The target is a DNA-binding protein, or possibly one domain of it. The site is a largely nonpolar surface formed by helices and an adjoining loop.

Target sequence: MHSPCRSRAMVAVLNPLALTERLRVPDRTILSPSAMAGLLDLSQQELAELAGVHRNSLRVHPESPRVQDLLRNLSRLLVAMAQIQPDERQLVFHLKNTPIPAFEFATLLEVVKQGRTDDALTYLRTVAAGAAG

The starting design is an 89-residue minibinder: MKLWGKEEYTKEEQRVILKRIKDRLEELGMKEDLENMTEEEQEKMNQWILRQMLKAKTEEEYEEMVEEVVEILEPMLKMFRHYNRALNQ

In silico complex, binder last:
């Protein structure tokens, strides 16, 4: 038995199944807060703030609805962004650093912190449509 | 003119900084994208640029920040182009 969840390799184009399997807690149906924090290069405190929970809740109650809702929302954001920027390093960098005029020059991660993930997803869908593939 | 280690920029300093960044973006083919921004969007982008540049405490940090700002703004303008194209379809 090898350690399948220890791979840092990324699929060149992120899709929902590949991302879900990478982030899933082994032998469970929930997503791993620590795996997501690692992917986004965020501290546990930063991830907890995004979820609106105390940092200890990520460790003690990773399955809580609030934590899992955030992880699902971030997963959706990653998949949508991958349609525009398939390279993982650049995708994560831009999610955290690129100001978006439509959001008062906030980054997409800041938009998520504001509780506006659906707005961010609509934006990315619109950008992808304009790219004409 | 010293543009690092500042607490704020004068109007002349702002003009020099913004011209440098925008010239670099135009060299990368973003001239039309910059022209398509509204006055409000342009002002907000200008203030964002100036806030980043104020972080530089040394000449070396300043030169690095110029490159980082351009590296961030180029894909931002490409996304802006695509977004606007979709809205006009």
């Amino acid at each position: 038995m090898h350690s399948p969840c220890r791979s840092r390799a990324m699929v060149a184009v992120l899709n929902p199944l590949a991302l879900t399997e990478r982030l899933r807690v082994p032998d469970r149906t929930i997503l791993s807060p620590s795996a997501m924090a690692g992917l986004l290069d965020l501290s546990q405190q930063e991830l907890a703030e995004l979820a609106g929970v105390h940092r200890n809740s990520l460790r003690v109650h990773p399955e809580s609805p609030r934590v899992q809702d955030l992880l699902r929302n971030l997963s959706r954001l990653l998949v949508a962004m991958a349609q525009i920027q398939p390279d993982e390093r650049q995708l994560v960098f831009h999610l955290k650093n690129t100001p978006i005029p439509a959001f008062e020059f906030a980054t997409l991660l800041e938009v998520v912190k504001q509780g506006r993930t659906d707005d961010a997803l609509t934006y990315l869908r619109t950008v992808a449509a304009g790219a004409a593939g | 003119m010293k543009l690092w280690g500042k607490e704020e920029y004068t109007k002349e300093e702002q003009r020099v900084i913004l011209k440098r960044i925008k010239d670099r973006l135009e060299e990368l083919g973003m001239k039309e994208d910059l022209e398509n921004m509204t006055e409000e969007e342009q002002e907000k982008m200008n203030q964002w640029i100036l806030r980043q540049m104020l972080k530089a405490k040394t000449e070396e940090e300043y030169e690095e920040m110029v490159e980082e700002v351009v590296e961030i703004l180029e894909p931002m303008l490409k996304m802006f182009r695509h977004y606007n194209r979709a809205l006009n379809q």

Binder helix 3 meets the target's loop around Pro99 to Phe105, while helix 4 runs from the target's Phe93 across to Ala131. All structures and binding changes here are computed predictions, not measurements. Every replacement is in the binder, and each variant is compared with its parent, the best design so far.

## Variant 1

Problem: How does Lys44Phe + Ile72Val + Arg85Asn, spanning helices 3 and 4, compare with the starting design?

Solution: It ranks far lower, and its placement on the target is uncertain. In the parent, Lys44 forms a salt bridge with target Glu104, Ile72 nestles against target Phe93 and Asn97 to Pro99, and Arg85 hydrogen-bonds to the backbone of target Gly130. Lost charge or shorter reach could matter, but the effects cannot be separated.

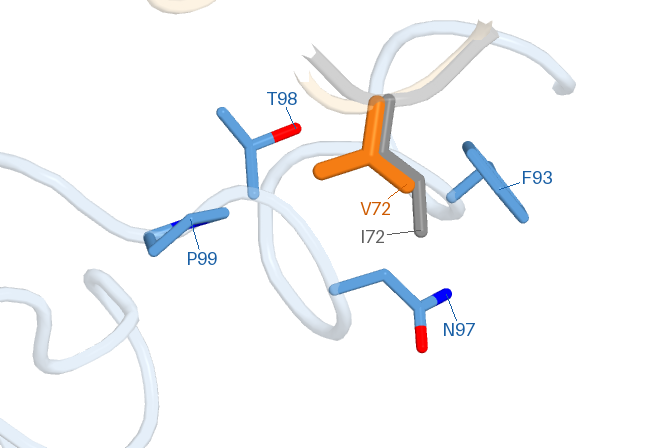
Ile72Val overlaid on the parent's pose near target Phe93, Asn97, Thr98 and Pro99, with the old side chain gray, the new one orange and target residues blue. Each close-up shows one of several predicted models, with close polar atoms joined by dashes; the text goes by what most predictions agree on, which may be fewer bonds.

## Variant 2

Problem: What does Tyr83Phe, which removes a hydroxyl from helix 4, do?

Solution: It is predicted to impair binding greatly. The parent's Tyr83 lies against target Ala102, Tyr123, Thr126 and Val127, whereas the variant has no reliable docking arrangement. Keeping the ring is not enough here, though the contacts do not explain why.

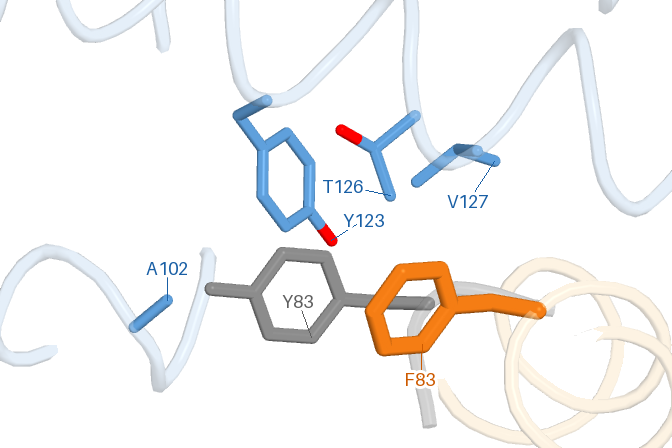
Tyr83Phe beside target Ala102, Tyr123, Thr126 and Val127.

## Variant 3

Problem: Does Lys78Phe in helix 4 change the ranking?

Solution: The variant ranks about level, so the parent stays. Neither side chain keeps steady contact with the target, which probably explains the indifference. Binder Met76 gains contacts with target Pro99 and Phe105, without evident benefit.

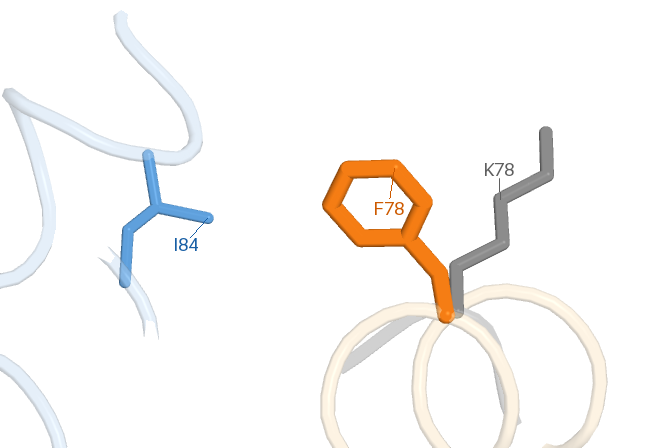
Lys78Phe with target Ile84.

## Variant 4

Problem: How does Ala86Tyr, near the end of helix 4, fare?

Solution: It is far inferior by the score. Alanine rests against target Thr126, and tyrosine keeps that contact while also reaching target Ala129. The ring may be too bulky for this spot, but the contacts alone do not account for the drop.

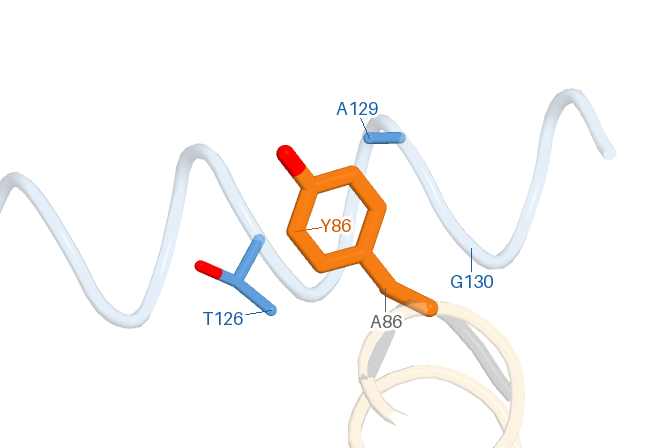
Ala86Tyr beside target Thr126, Ala129 and Gly130.

## Variant 5

Problem: What happens with Tyr83Ser, a small polar replacement?

Solution: Predicted binding diminishes sharply, and the complex cannot be modelled with confidence. Serine has a hydroxyl but lacks the bulk that tyrosine sets against target Tyr123 and Val127. In this parent, neither a ring alone nor a hydroxyl alone stands in for tyrosine.

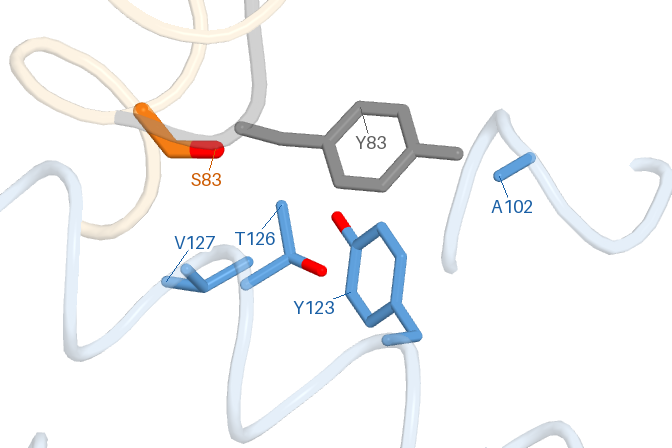
Tyr83Ser beside target Ala102, Tyr123, Thr126 and Val127.

## Variant 6

Problem: Where does Met45Trp in helix 3 rank?

Solution: Far lower, with no dependable position on the target. The parent's flexible Met45 leans on target Phe105. A large, rigid indole may be unable to adopt the same fit.

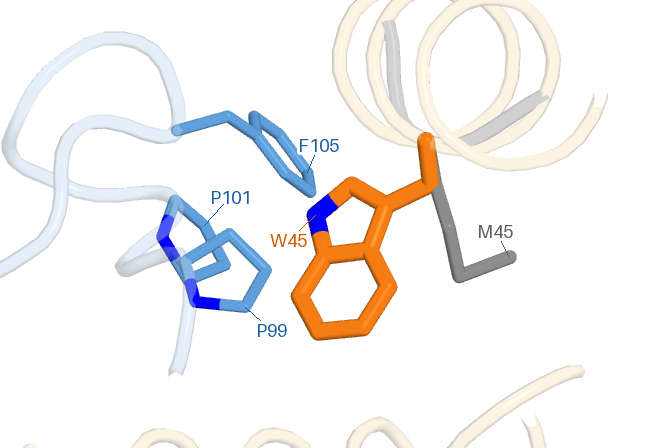
Met45Trp overlaid on the parent's pose near target Pro99, Pro101 and Phe105.

## Variant 7

Problem: What is the effect of Glu41Gly + Lys44Met + Glu71Asp, in helices 3 and 4?

Solution: The set is predicted to impair binding severely. Met44 still touches target Glu104 and Phe105 but cannot form the salt bridge. Position 41 only grazes the target before and after, as does position 71, though glycine may loosen helix 3. Binder Trp48 and Met76 gain contact with target Phe105, while binder Tyr83 loses target Ala102. The missing charge is a plausible cause, but is not isolated.

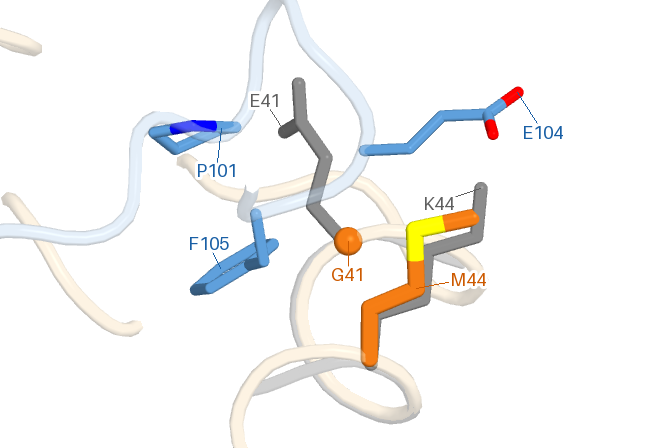
Lys44Met + Glu41Gly beside target Pro101, Glu104 and Phe105.

## Variant 8

Problem: How does Met79Lys + Tyr83Phe + Arg85Gln, all in helix 4, compare?

Solution: It ranks much lower, and its docking is unresolved. Lysine brings a charge where Met79 meets the nonpolar target Val127, and glutamine may not reach target Gly130 as arginine does. Tyr83Phe causes a large drop by itself, so the other replacements cannot be judged.

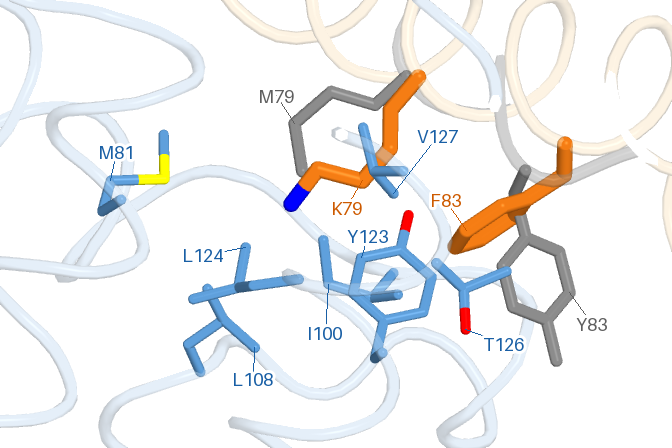
Tyr83Phe + Met79Lys overlaid on the parent's pose near target Ile100, Tyr123, Thr126 and Val127.

## Variant 9

Problem: What follows from Ile72Phe + Met76Tyr + Ala86Pro along helix 4?

Solution: A steep fall in predicted binding, with no trustworthy model of the complex. In the parent, Ile72 and Met76 fit against the target loop around Thr98, where rings might crowd. Proline could also distort the helix beside target Thr126. Any of these might contribute.

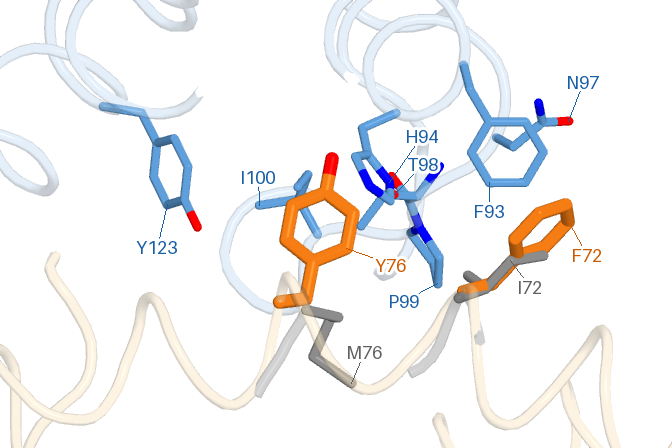
Ile72Phe + Met76Tyr overlaid on the parent's pose near target Phe93, Asn97, Thr98 and Pro99.

## Variant 10

Problem: How is Met45Gln + Ile72Phe + Leu87Tyr, across both helices, ranked?

Solution: By the score it is greatly inferior, and its placement is doubtful. Glutamine makes the partner of target Phe105 polar, phenylalanine enlarges the side chain by target Phe93, and tyrosine replaces a leucine that only brushes target Thr126. No single cause can be picked out.

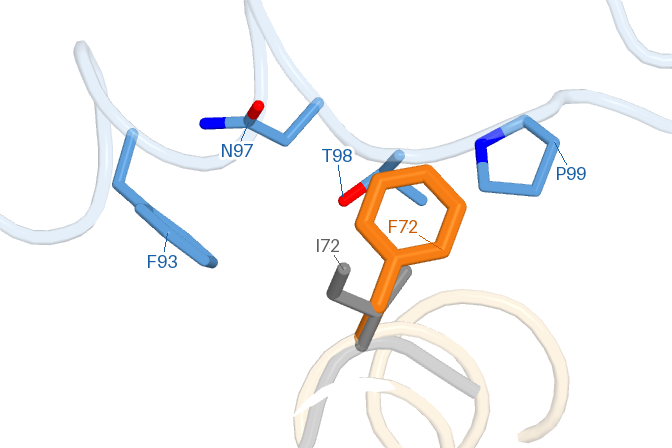
Ile72Phe overlaid on the parent's pose near target Phe93, Asn97, Thr98 and Pro99.

## Variant 11

Problem: What does Lys44Tyr do on its own?

Solution: It is predicted to diminish binding markedly. Tyrosine stays against target Glu104 and Phe105, but the salt bridge is gone. Together with the phenylalanine and methionine variants, this suggests that position 44 needs its positive charge.

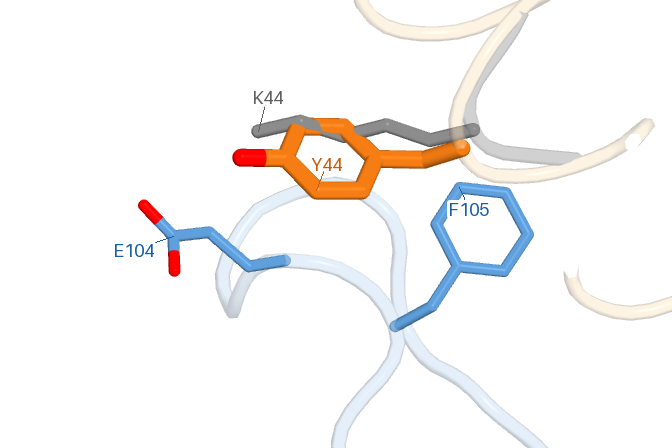
Lys44Tyr beside target Glu104 and Phe105.

## Variant 12

Problem: How does Trp48Gln + Ile72Val + Tyr83Met, in helices 3 and 4, fare?

Solution: This variant ranks far lower and has no well-defined bound arrangement. It removes the ring covering target Pro99, shortens the side chain by target Phe93 and removes the ring beside target Tyr123. Reduced nonpolar coverage is a possible reason, though each share is unknown.

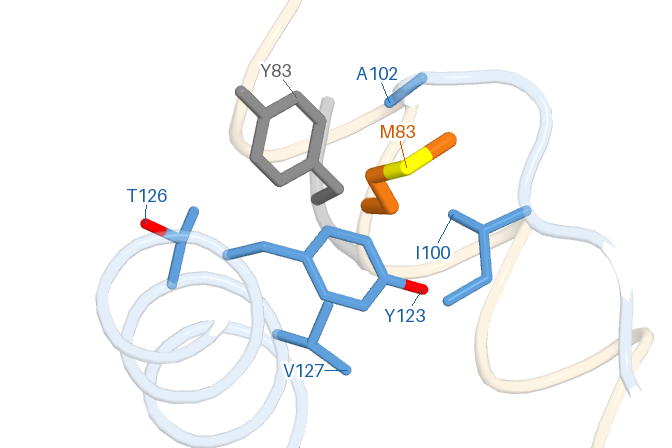
Tyr83Met beside target Ile100, Ala102, Tyr123, Thr126 and Val127.

## Variant 13

Problem: What is the effect of His82Asn in helix 4?

Solution: It is predicted to improve binding, and the variant becomes the parent. Asparagine touches target Val127, Gly130 and Ala131, just as histidine does. A smaller polar group may sit more comfortably against this helix, but the unchanged contacts leave the reason open.

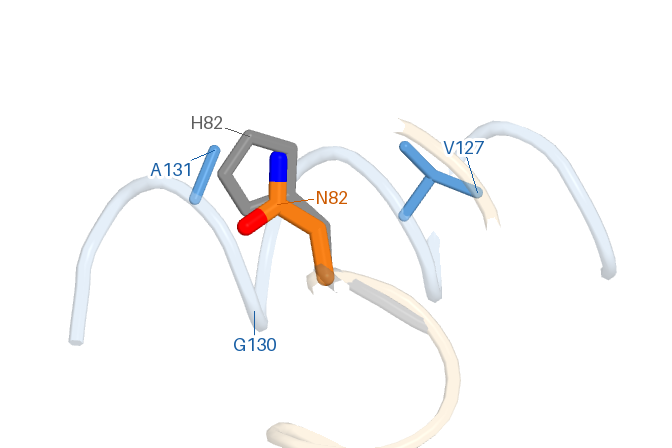
His82Asn beside target Val127, Gly130 and Ala131.

## Variant 14

Problem: With Asn82 in place, how does Met79Leu compare?

Solution: It ranks much lower. Met79 sits firmly against target Tyr123 and Val127, whereas leucine only skims them, along with target Ile84 and Thr98. Binder Ile72 also loses target Thr98. The shorter, branched side chain seems to fill this space less well.

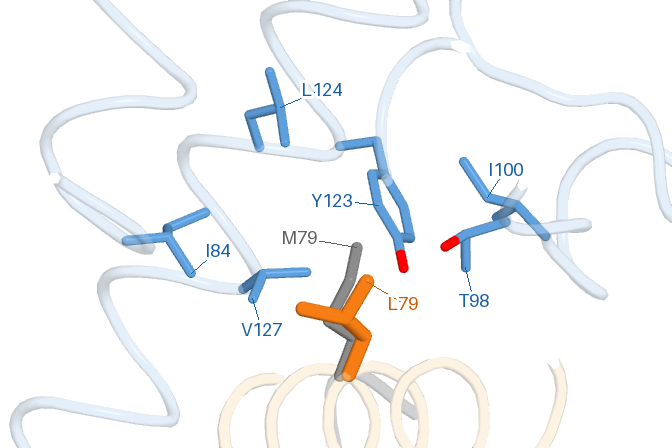
Met79Leu among target Ile84, Thr98, Ile100, Tyr123 and Val127.

## Variant 15

Problem: Where does Glu74Arg + Pro75Phe + Met79Leu, all in helix 4, rank?

Solution: It is superior by the score, and all these replacements carry forward. Pro75 touches target His94, while Phe75 extends to target Met81, Gln85 and Thr98 as well. Leu79 still makes only light contact, and position 74 has no steady partner before or after. Binder Glu68 gains target Phe93, and binder Met76 gains target Pro99.

Since Met79Leu alone ranks far lower, the gain seems to depend on its companions. Phe75 is the likelier source, adding nonpolar surface and removing a proline from the helix, but no variant isolates it.

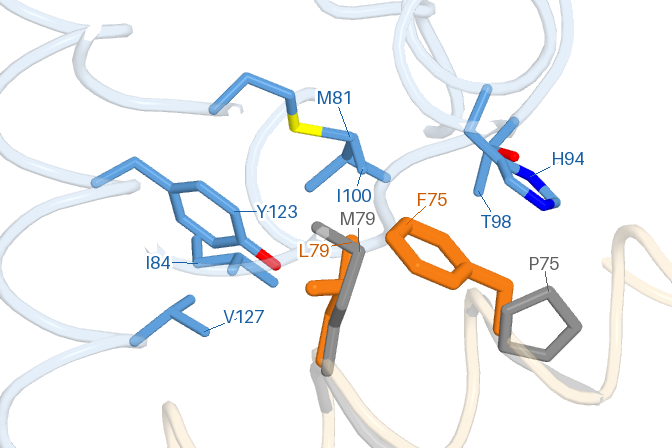
Pro75Phe + Met79Leu among target Met81, Ile84, His94, Thr98, Tyr123 and Val127.

## Variant 16

Problem: What does Tyr83Asn do in this parent?

Solution: Predicted binding is essentially unchanged, and Tyr83 is retained. Asparagine keeps contact with target Tyr123 but loses Thr126 and Val127, and binder Arg85 loses target Gly130. This contrasts with phenylalanine and serine in the starting design. The revised interface may rely less on position 83, or asparagine may suit it better than they do.

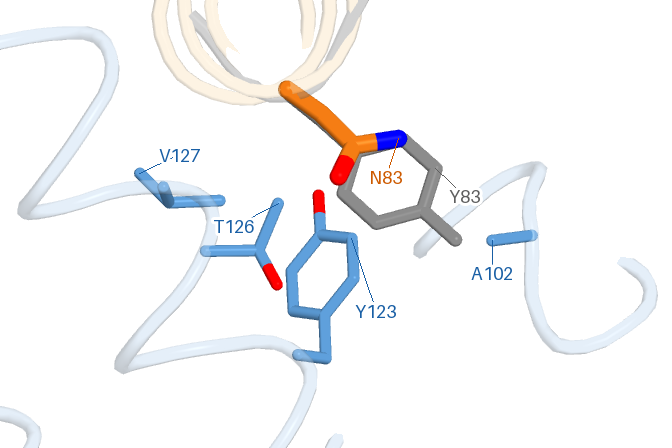
Tyr83Asn beside target Ala102, Tyr123, Thr126 and Val127.

## Variant 17

Problem: How does Glu68Ala in helix 4 affect the ranking?

Solution: It ranks about the same, so the parent stands. Glu68 rests against target Phe93, while alanine makes no steady contact. That interaction apparently contributes little.

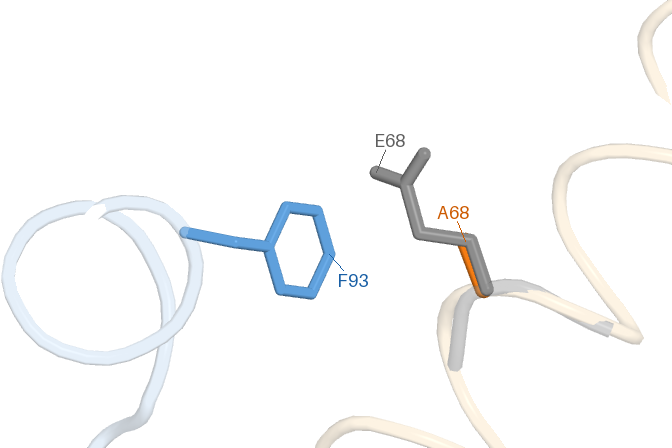
Glu68Ala beside target Phe93.

## What the target wants

The best design is variant 15, which carries Glu74Arg + Pro75Phe + Met79Leu + His82Asn. It ranks far higher than the start and has a confidently predicted interface.

Final sequence: MKLWGKEEYTKEEQRVILKRIKDRLEELGMKEDLENMTEEEQEKMNQWILRQMLKAKTEEEYEEMVEEVVEILRFMLKLFRNYNRALNQ

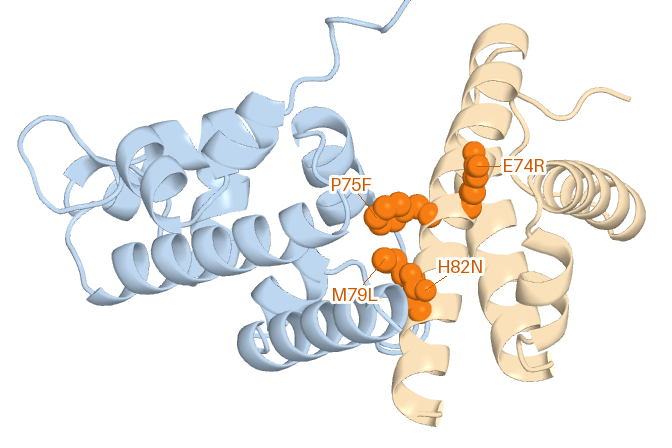
The whole final complex, with the target pale blue, the binder pale orange and side chains that differ from the start as orange spheres.

On binder helix 3, the predictions favor a positive Lys44 opposite target Glu104 and a flexible Met45 against target Phe105. Trp48 covers target Pro99, and on helix 4, Ile72, Met76 and Phe80 extend this nonpolar fit along the target loop, though none is tested alone.

They also favor aromatic Phe75 reaching toward target Met81 and His94, in company with Arg74 and Leu79. Farther along, they prefer a compact, polar Asn82 by target Val127 and a small Ala86 by target Thr126. Tyr83 lies against target Tyr123, with asparagine tolerated in the final design. Positions 68 and 78 appear permissive.

The predictions argue against removing the charge at 44, placing large rings at 45 or 86, using phenylalanine or serine at 83 in the starting design, and introducing Leu79 alone.